Tuning an antibody Fv against Gar1

The target is Gar1, a component of the H/ACA RNA-protein complex, from Methanobrevibacter: MSMNYLGTVLHISNSGKLIARSNTTPPSGAFIYNNDKNKVGKIANVFGPTKKPFIAINLFKSVDKNSFLSADDLYVSLNSQKRKRRGQHGKKKKKKN

The starting Fv: VH: QVQLQQSGAELVKPGASVKLSCKASGYNFTDYVLYWVKQRPGQGLEWIGEIIPSSGEANFNEKFKSKATLTVDKSSSTAYMQLSSLTSEDSAVYYCTRYRKSHYWGQGTLVTVSA VL: DIQMTQSPASLSVSVGETVTITCRASENIGQALAWYQQKQGKSPQLLVYAAELLADGVPSRFSGSGSGTQYSLKINSLQSEDFGSYYCQHYYSLPFTFGGGTKLEIK

Here is the predicted structure of the unmutated complex.
Amino acid sequence: MSMNYLGTVLHISNSGKLIARSNTTPPSGAFIYNNDKNKVGKIANVFGPTKKPFIAINLFKSVDKNSFLSADDLYVSLNSQKRKRRGQHGKKKKKKN
Amino acid sequence: QVQLQQSGAELVKPGASVKLSCKASGYNFTDYVLYWVKQRPGQGLEWIGEIIPSSGEANFNEKFKSKATLTVDKSSSTAYMQLSSLTSEDSAVYYCTRYRKSHYWGQGTLVTVSA
Amino acid sequence: DIQMTQSPASLSVSVGETVTITCRASENIGQALAWYQQKQGKSPQLLVYAAELLADGVPSRFSGSGSGTQYSLKINSLQSEDFGSYYCQHYYSLPFTFGGGTKLEIK
Repeated sequence: MSMNYLGTVLHISNSGKLIARSNTTPPSGAFIYNNDKNKVGKIANVFGPTKKPFIAINLFKSVDKNSFLSADDLYVSLNSQKRKRRGQHGKKKKKKN
Repeated sequence: QVQLQQSGAELVKPGASVKLSCKASGYNFTDYVLYWVKQRPGQGLEWIGEIIPSSGEANFNEKFKSKATLTVDKSSSTAYMQLSSLTSEDSAVYYCTRYRKSHYWGQGTLVTVSA
Repeated sequence: DIQMTQSPASLSVSVGETVTITCRASENIGQALAWYQQKQGKSPQLLVYAAELLADGVPSRFSGSGSGTQYSLKINSLQSEDFGSYYCQHYYSLPFTFGGGTKLEIK
């Protein structure tokens, strides 16, 4: 599995998203993993400064949002770039049944 | 409090194998990845590999892939590293360490390979 | 594999001096960098993570900095307990390689 370091956890937002700080801009819709190699969610939004963005992550319902501590490490899957490029080219893929 | 208690020093012959242990306490063993580090006398640190206790999956530095085998026993909260086909180059202190913001290191296990 | 080039390999200094140790990564590691201190005969101990965050209990005379491929550890006003070896390590992608180390000795 190909993964790169994303950044560190800041907190859980009021809407229940995991907020992280990164030094790189990850691909939209990429899957996010904790250091235990467990898939925890998908990138919902990337905002803030281009060189040090904030990353909002939609956690899967099976993931306990209270298990995250400030400064916990997060990783991003490289394989999602191939899928994201096809989705970005064709249409907005946030809509699903 | 968190502790990683490693097994005692080993004196072994070339060509043999040795199995080192790292017993964890003070935390939920399956919540954290453990990794192993080699340090030869007077030398720096080398990352050997990691093990994910919840699944038993291991990932290795390619340099050590044929040398080391990593396992866990969840019921005893113990990680193991087996080193095979020992040579003098394997004489070193081996550390286990728990990753994630509060890094904890075992005390190290000295392995001496001597004819 | 990402290679970590650490310098200097050794440094002879006096108590009260300020030192800087550097690590260069062979590619951008996004501040996924840790610094460790190892005293003679002891296990390594974490000093800095995420390139610039001090681990719990580490004195403020230690500081980390850097981004991209260039990183530094600075020790202000060295104390007698600071002598030993220092290592950087990246954790951007597997394998998580170490720098070659810096031995800090009393002049």

The site has a strand region, including Asn4, Tyr5 and Tyr75, which meets the light chain, and a loop, Asn35 to Lys37, which meets the heavy chain. Antibody residues carry the prefix H: or L: and are numbered sequentially along each chain; unprefixed residues belong to Gar1. All structures and binding effects here are computed predictions, not experimental findings. Each mutant is built on and compared with the baseline, the best design so far.

Mutant 1. H:Asn59→Tyr is predicted to lose affinity. This CDR-H2 asparagine has no stable contact with Gar1, yet with tyrosine the complex cannot be placed reliably. The contacts don't say why, and asparagine stays.

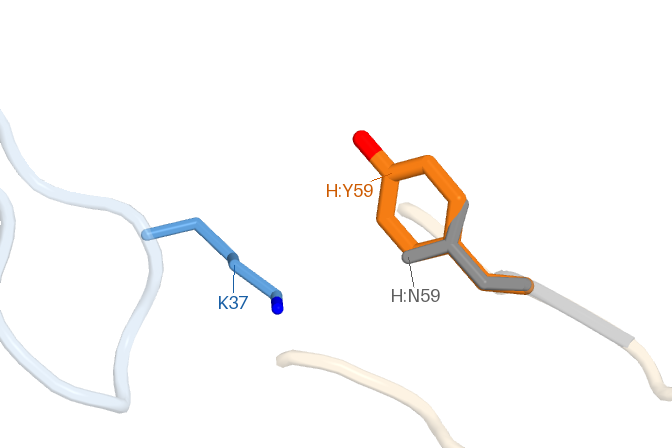
H:Asn59→Tyr near Lys37, overlaid on the earlier design's pose, with the old side chain gray, the new one orange and target residues blue. These views use one predicted model apiece and draw its polar contacts as dashes; the text follows the consensus of the predictions, so the two can differ.

Mutant 2. With H:Lys101→Arg, the predicted strength of binding grows. The CDR-H3 lysine only grazes Ser70 and Asp72, and arginine grazes those plus Ala71. Its longer reach may suit the nearby acid, though such faint contacts hardly explain the gain. This becomes the baseline.

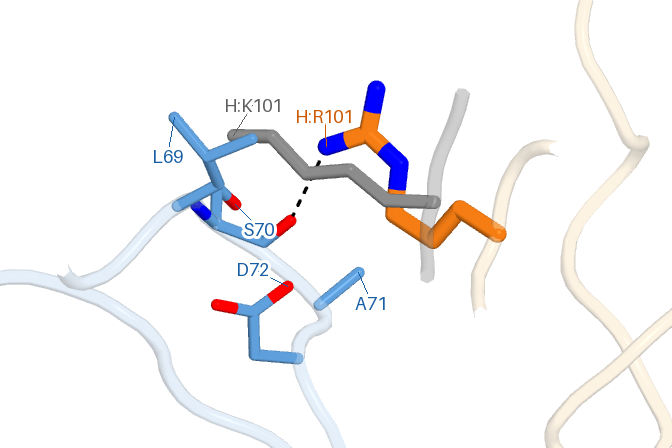
H:Lys101→Arg beside Leu69, Ser70, Ala71 and Asp72.

Mutant 3. If L:Ser93→Asn is made, predicted binding is better. Serine in CDR-L3 merely brushes Met3 and Asn4, whereas the longer amide hydrogen-bonds to Asn4, the likely source of the gain. H:Arg100 also picks up packing against Asn35. The change is carried forward.

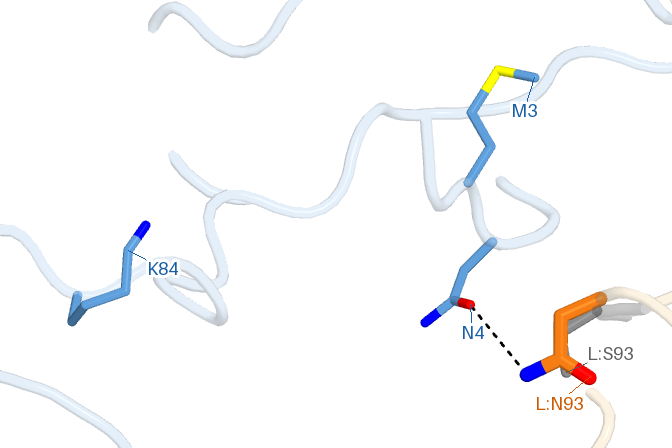
L:Ser93→Asn with Met3, Asn4 and Lys84.

Mutant 4. L:Asn93→Tyr is expected to come out far behind the baseline. The amide that bonds to Asn4 is gone, and no dependable pose emerges. Since even serine is accommodated here, the ring's bulk is probably part of the trouble.

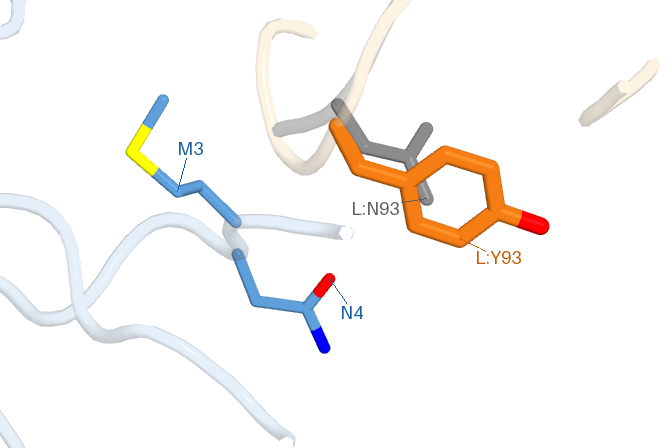
L:Asn93→Tyr next to Met3 and Asn4.

Mutant 5. H:Glu50→Gly is modelled as associating much less readily than the baseline. This CDR-H2 glutamate forms a salt bridge with Lys37. Glycine offers the lysine neither charge nor surface, which may be why the docking becomes uncertain.

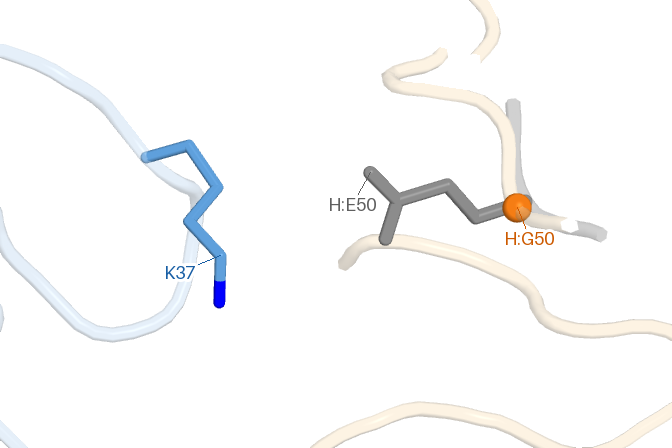
H:Glu50→Gly opposite Lys37.

Mutant 6. For L:Tyr92→Val, the predicted verdict is a large loss. The CDR-L3 tyrosine hydrogen-bonds to Asn4, packs against Asn4 and Tyr5, and pairs backbone to backbone with Tyr5. Valine keeps only the backbone bond, so the aromatic side chain appears to supply much of the grip.

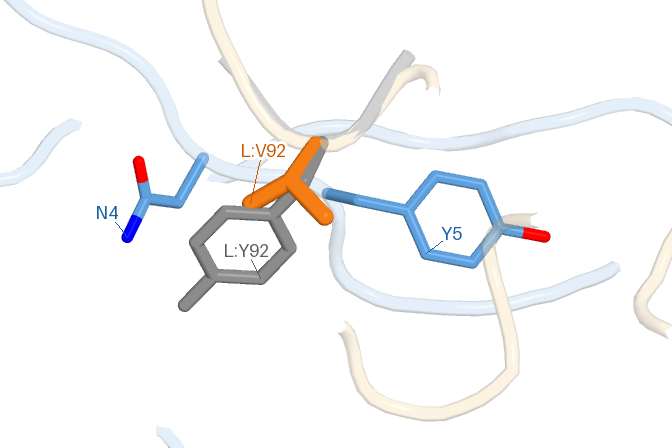
L:Tyr92→Val against Asn4 and Tyr5.

Mutant 7. L:Leu94→Pro is predicted to give up affinity. Leucine's light touch on Lys37 disappears, and so does the salt bridge from H:Arg100 to Asp36. A proline directly before L:Pro95 may stiffen CDR-L3 and shift how the Fv sits.

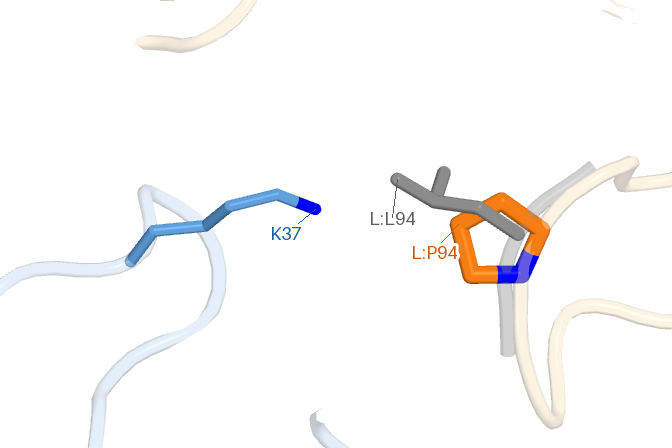
L:Leu94→Pro near Lys37.

Mutant 8. With H:Glu50→Pro, computed binding strength shrinks sharply. Again Lys37 loses its salt bridge and the pose is unreliable. Proline may also strain the backbone, but glycine does badly too, so the missing side-chain interaction is the simpler reading.

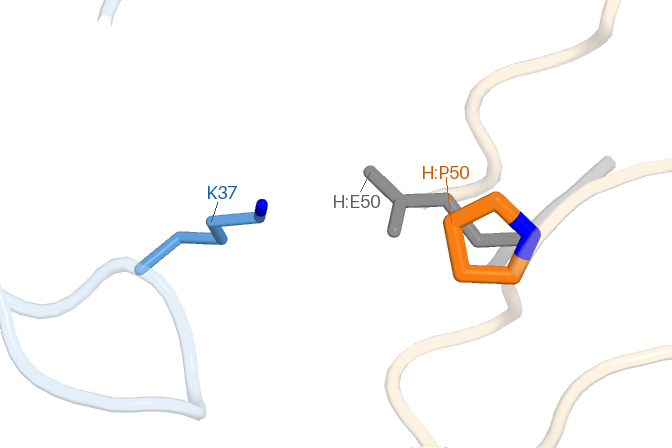
H:Glu50→Pro opposite Lys37.

Mutant 9. If H:Arg101→Ser is made, binding is predicted to be poorer. In the current baseline this arginine has settled into a salt bridge with Asp72, while serine holds no lasting contact. The position seems to need both length and positive charge.

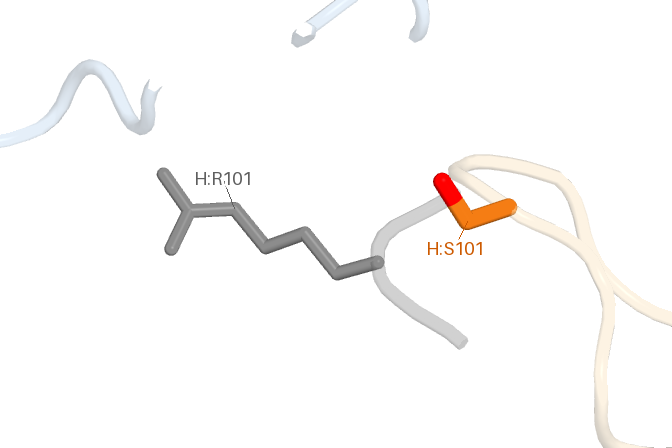
H:Arg101→Ser, with the old binder overlaid on the new pose and no target residue close enough to draw.

Mutant 10. L:Ile29→Arg is expected to fall far behind the baseline. The isoleucine makes no consistent contact with Gar1, but arginine leaves the binding mode unresolved. A hydrophobic residue here usually points inward to support CDR-L1, so a long charged one could disturb the loop that meets Asn23.

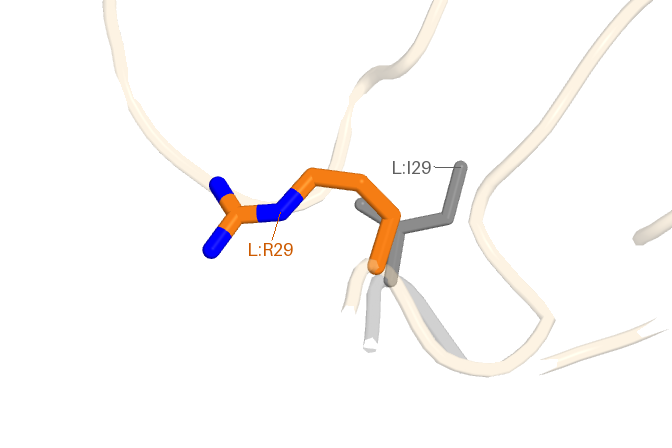
L:Ile29→Arg, with no target residue near enough to show.

Mutant 11. H:Tyr32→His is modelled as associating more readily than the baseline. The CDR-H1 tyrosine only skims Asp36; histidine packs against it and forms a hydrogen bond, its compact polar ring apparently a better match for the carboxylate. H:Arg100 gives up its Asp36 salt bridge and its packing on Asn35, but the trade is favorable overall. This is the new baseline.

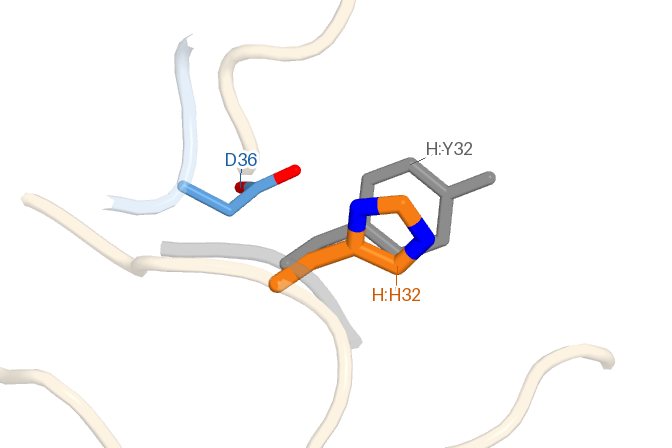
H:Tyr32→His beside Asp36.

Mutant 12. For L:Ala50→Lys, the computed verdict is a loss. Alanine in CDR-L2 lies at the fringe of Tyr5 and Thr8, and lysine does pack against Thr8. However, L:Gly30 loses its backbone hydrogen bond to Asn23, and L:Tyr49 its packing on Ala71. The longer side chain perhaps props the light chain away from the surface.

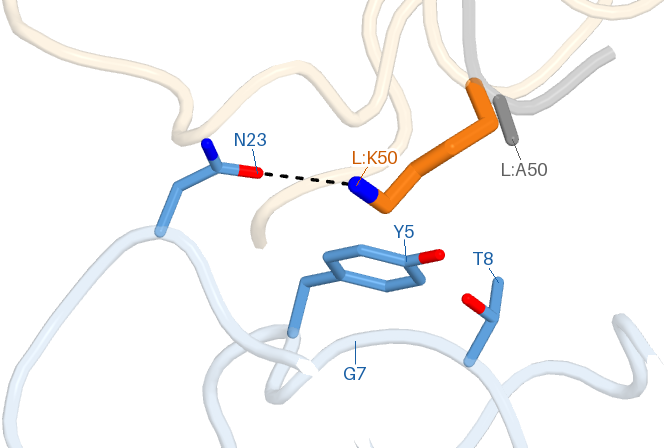
L:Ala50→Lys among Tyr5, Gly7, Thr8 and Asn23.

Mutant 13. L:Tyr92→Asp is predicted to lose much of the affinity. Where tyrosine engages both Asn4 and Tyr5, aspartate yields no trustworthy pose. Neither a small hydrophobe nor a small acid replaces it, which points to a need for the ring's broad surface.

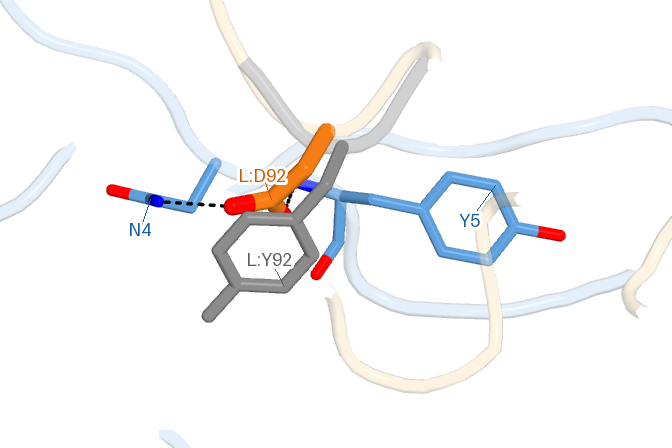
L:Tyr92→Asp against Asn4 and Tyr5.

Mutant 14. With L:Gly30→Ile, the predicted strength of binding drops. Isoleucine adds packing on Tyr5 and Thr24, but the backbone hydrogen bond to Asn23 goes. A branched side chain may prevent the close approach or loop shape that glycine allows in CDR-L1.

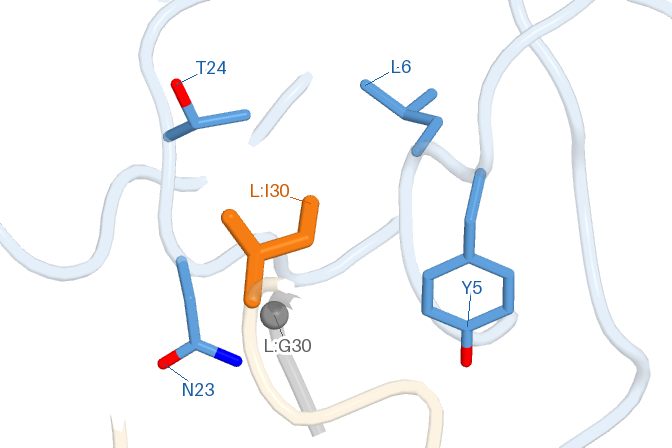
L:Gly30→Ile with Tyr5, Leu6, Asn23 and Thr24.

Mutant 15. If L:Phe96→Trp is made, binding is expected to be comparable. Either CDR-L3 ring makes only glancing contact with Tyr75. The L:Gly30 bond to Asn23 drops out at no evident cost, so its loss alone may not explain mutants 12 and 14. The baseline keeps phenylalanine.

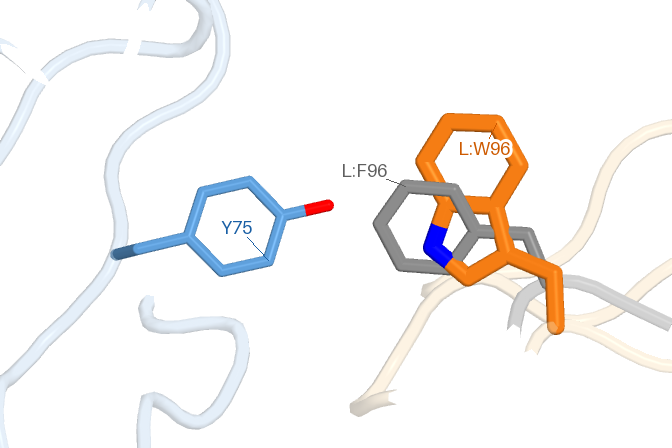
L:Phe96→Trp near Tyr75.

Mutant 16. L:Tyr49→Gln is predicted to come out ahead of the baseline. This framework tyrosine rests against Ala71, whereas glutamine hydrogen-bonds to that residue's backbone. An exposed main chain plausibly suits a flexible amide better than a ring. The change is kept.

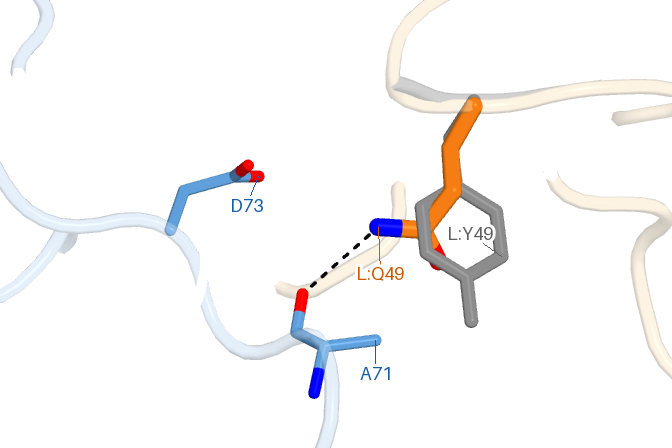
L:Tyr49→Gln beside Ala71 and Asp73.

Mutant 17. H:Glu50→Phe is modelled as associating less readily than the baseline. The ring packs against Lys37 in place of the salt bridge. The setback is milder than with glycine or proline, suggesting that covering the lysine helps but does not replace pairing with its charge.

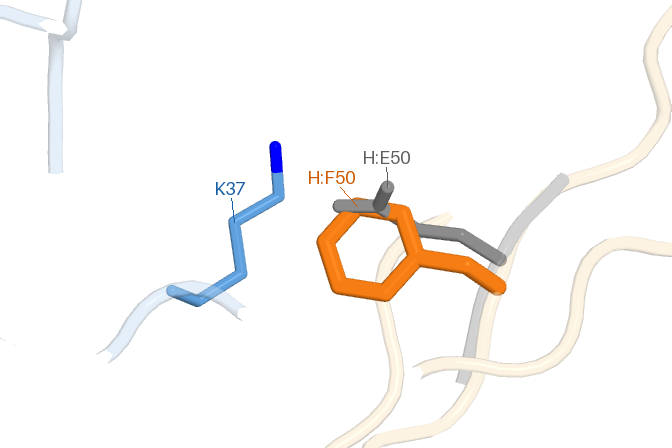
H:Glu50→Phe opposite Lys37.

Mutant 18. For H:Arg100→Val, the predicted verdict is a loss. By now this CDR-H3 arginine has turned to form a salt bridge with Asp72 and a hydrogen bond to the Ser67 backbone. Valine packs on Asn35 but can make neither polar contact, which probably accounts for the drop.

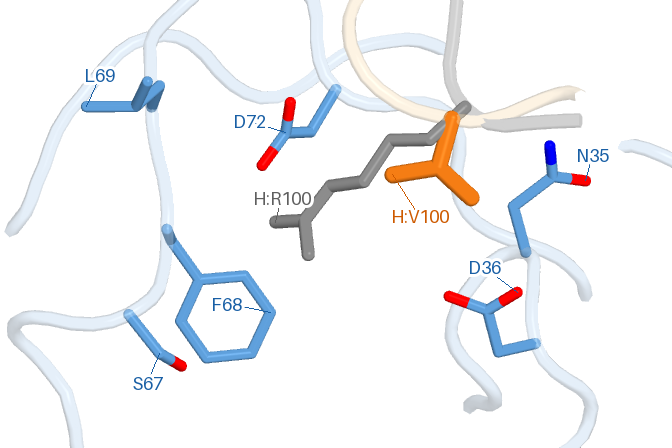
H:Arg100→Val amid Asn35, Asp36, Ser67, Phe68, Leu69 and Asp72.

The best design overall is mutant 16, which carries H:Tyr32→His/H:Lys101→Arg/L:Tyr49→Gln/L:Ser93→Asn. It is predicted to bind far better than the starting Fv, with a confidently modelled interface.

Its sequence is: VH: QVQLQQSGAELVKPGASVKLSCKASGYNFTDHVLYWVKQRPGQGLEWIGEIIPSSGEANFNEKFKSKATLTVDKSSSTAYMQLSSLTSEDSAVYYCTRYRRSHYWGQGTLVTVSA VL: DIQMTQSPASLSVSVGETVTITCRASENIGQALAWYQQKQGKSPQLLVQAAELLADGVPSRFSGSGSGTQYSLKINSLQSEDFGSYYCQHYYNLPFTFGGGTKLEIK

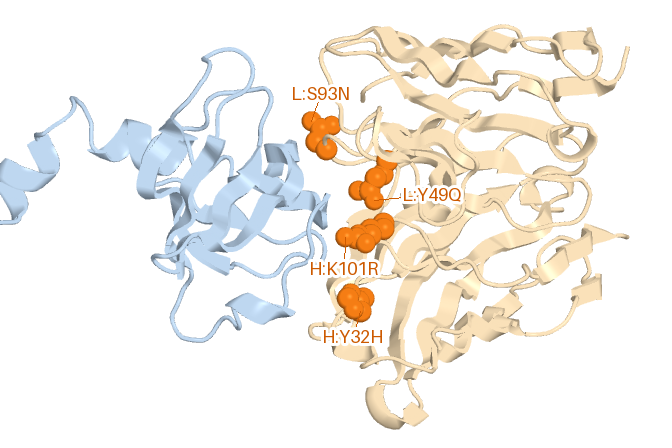
The whole final complex, with Gar1 pale blue, the Fv pale orange and the side chains that differ from the start as orange spheres.

On the heavy chain, the predictions favor charge and hydrogen-bond complementarity. Lys37 wants an acid at H:50, alongside packing from H:Ile52. Asp36 takes histidine at H:32, supported by H:Val33, while H:Tyr99 covers Asn35. Asp72 is best met by arginines at both H:100 and H:101, which also reach Ser67 and Leu69 respectively.

On the light chain, they favor tyrosine at L:92 over Asn4 and Tyr5, with L:Tyr91 and L:Ala32 also packing on Tyr5. Amides suit the polar edges: L:Asn93 for Asn4, L:Gln31 for Asn23 and L:Gln49 for the Ala71 backbone. L:96 accepts either phenylalanine or tryptophan.

The models argue against long or bulky replacements at L:30 and L:50, tyrosine at L:93 or H:59, proline at L:94 and arginine in place of L:Ile29. They also discourage trading a salt bridge for nonpolar packing: on this surface, the predicted gains come mostly from well-placed polar side chains.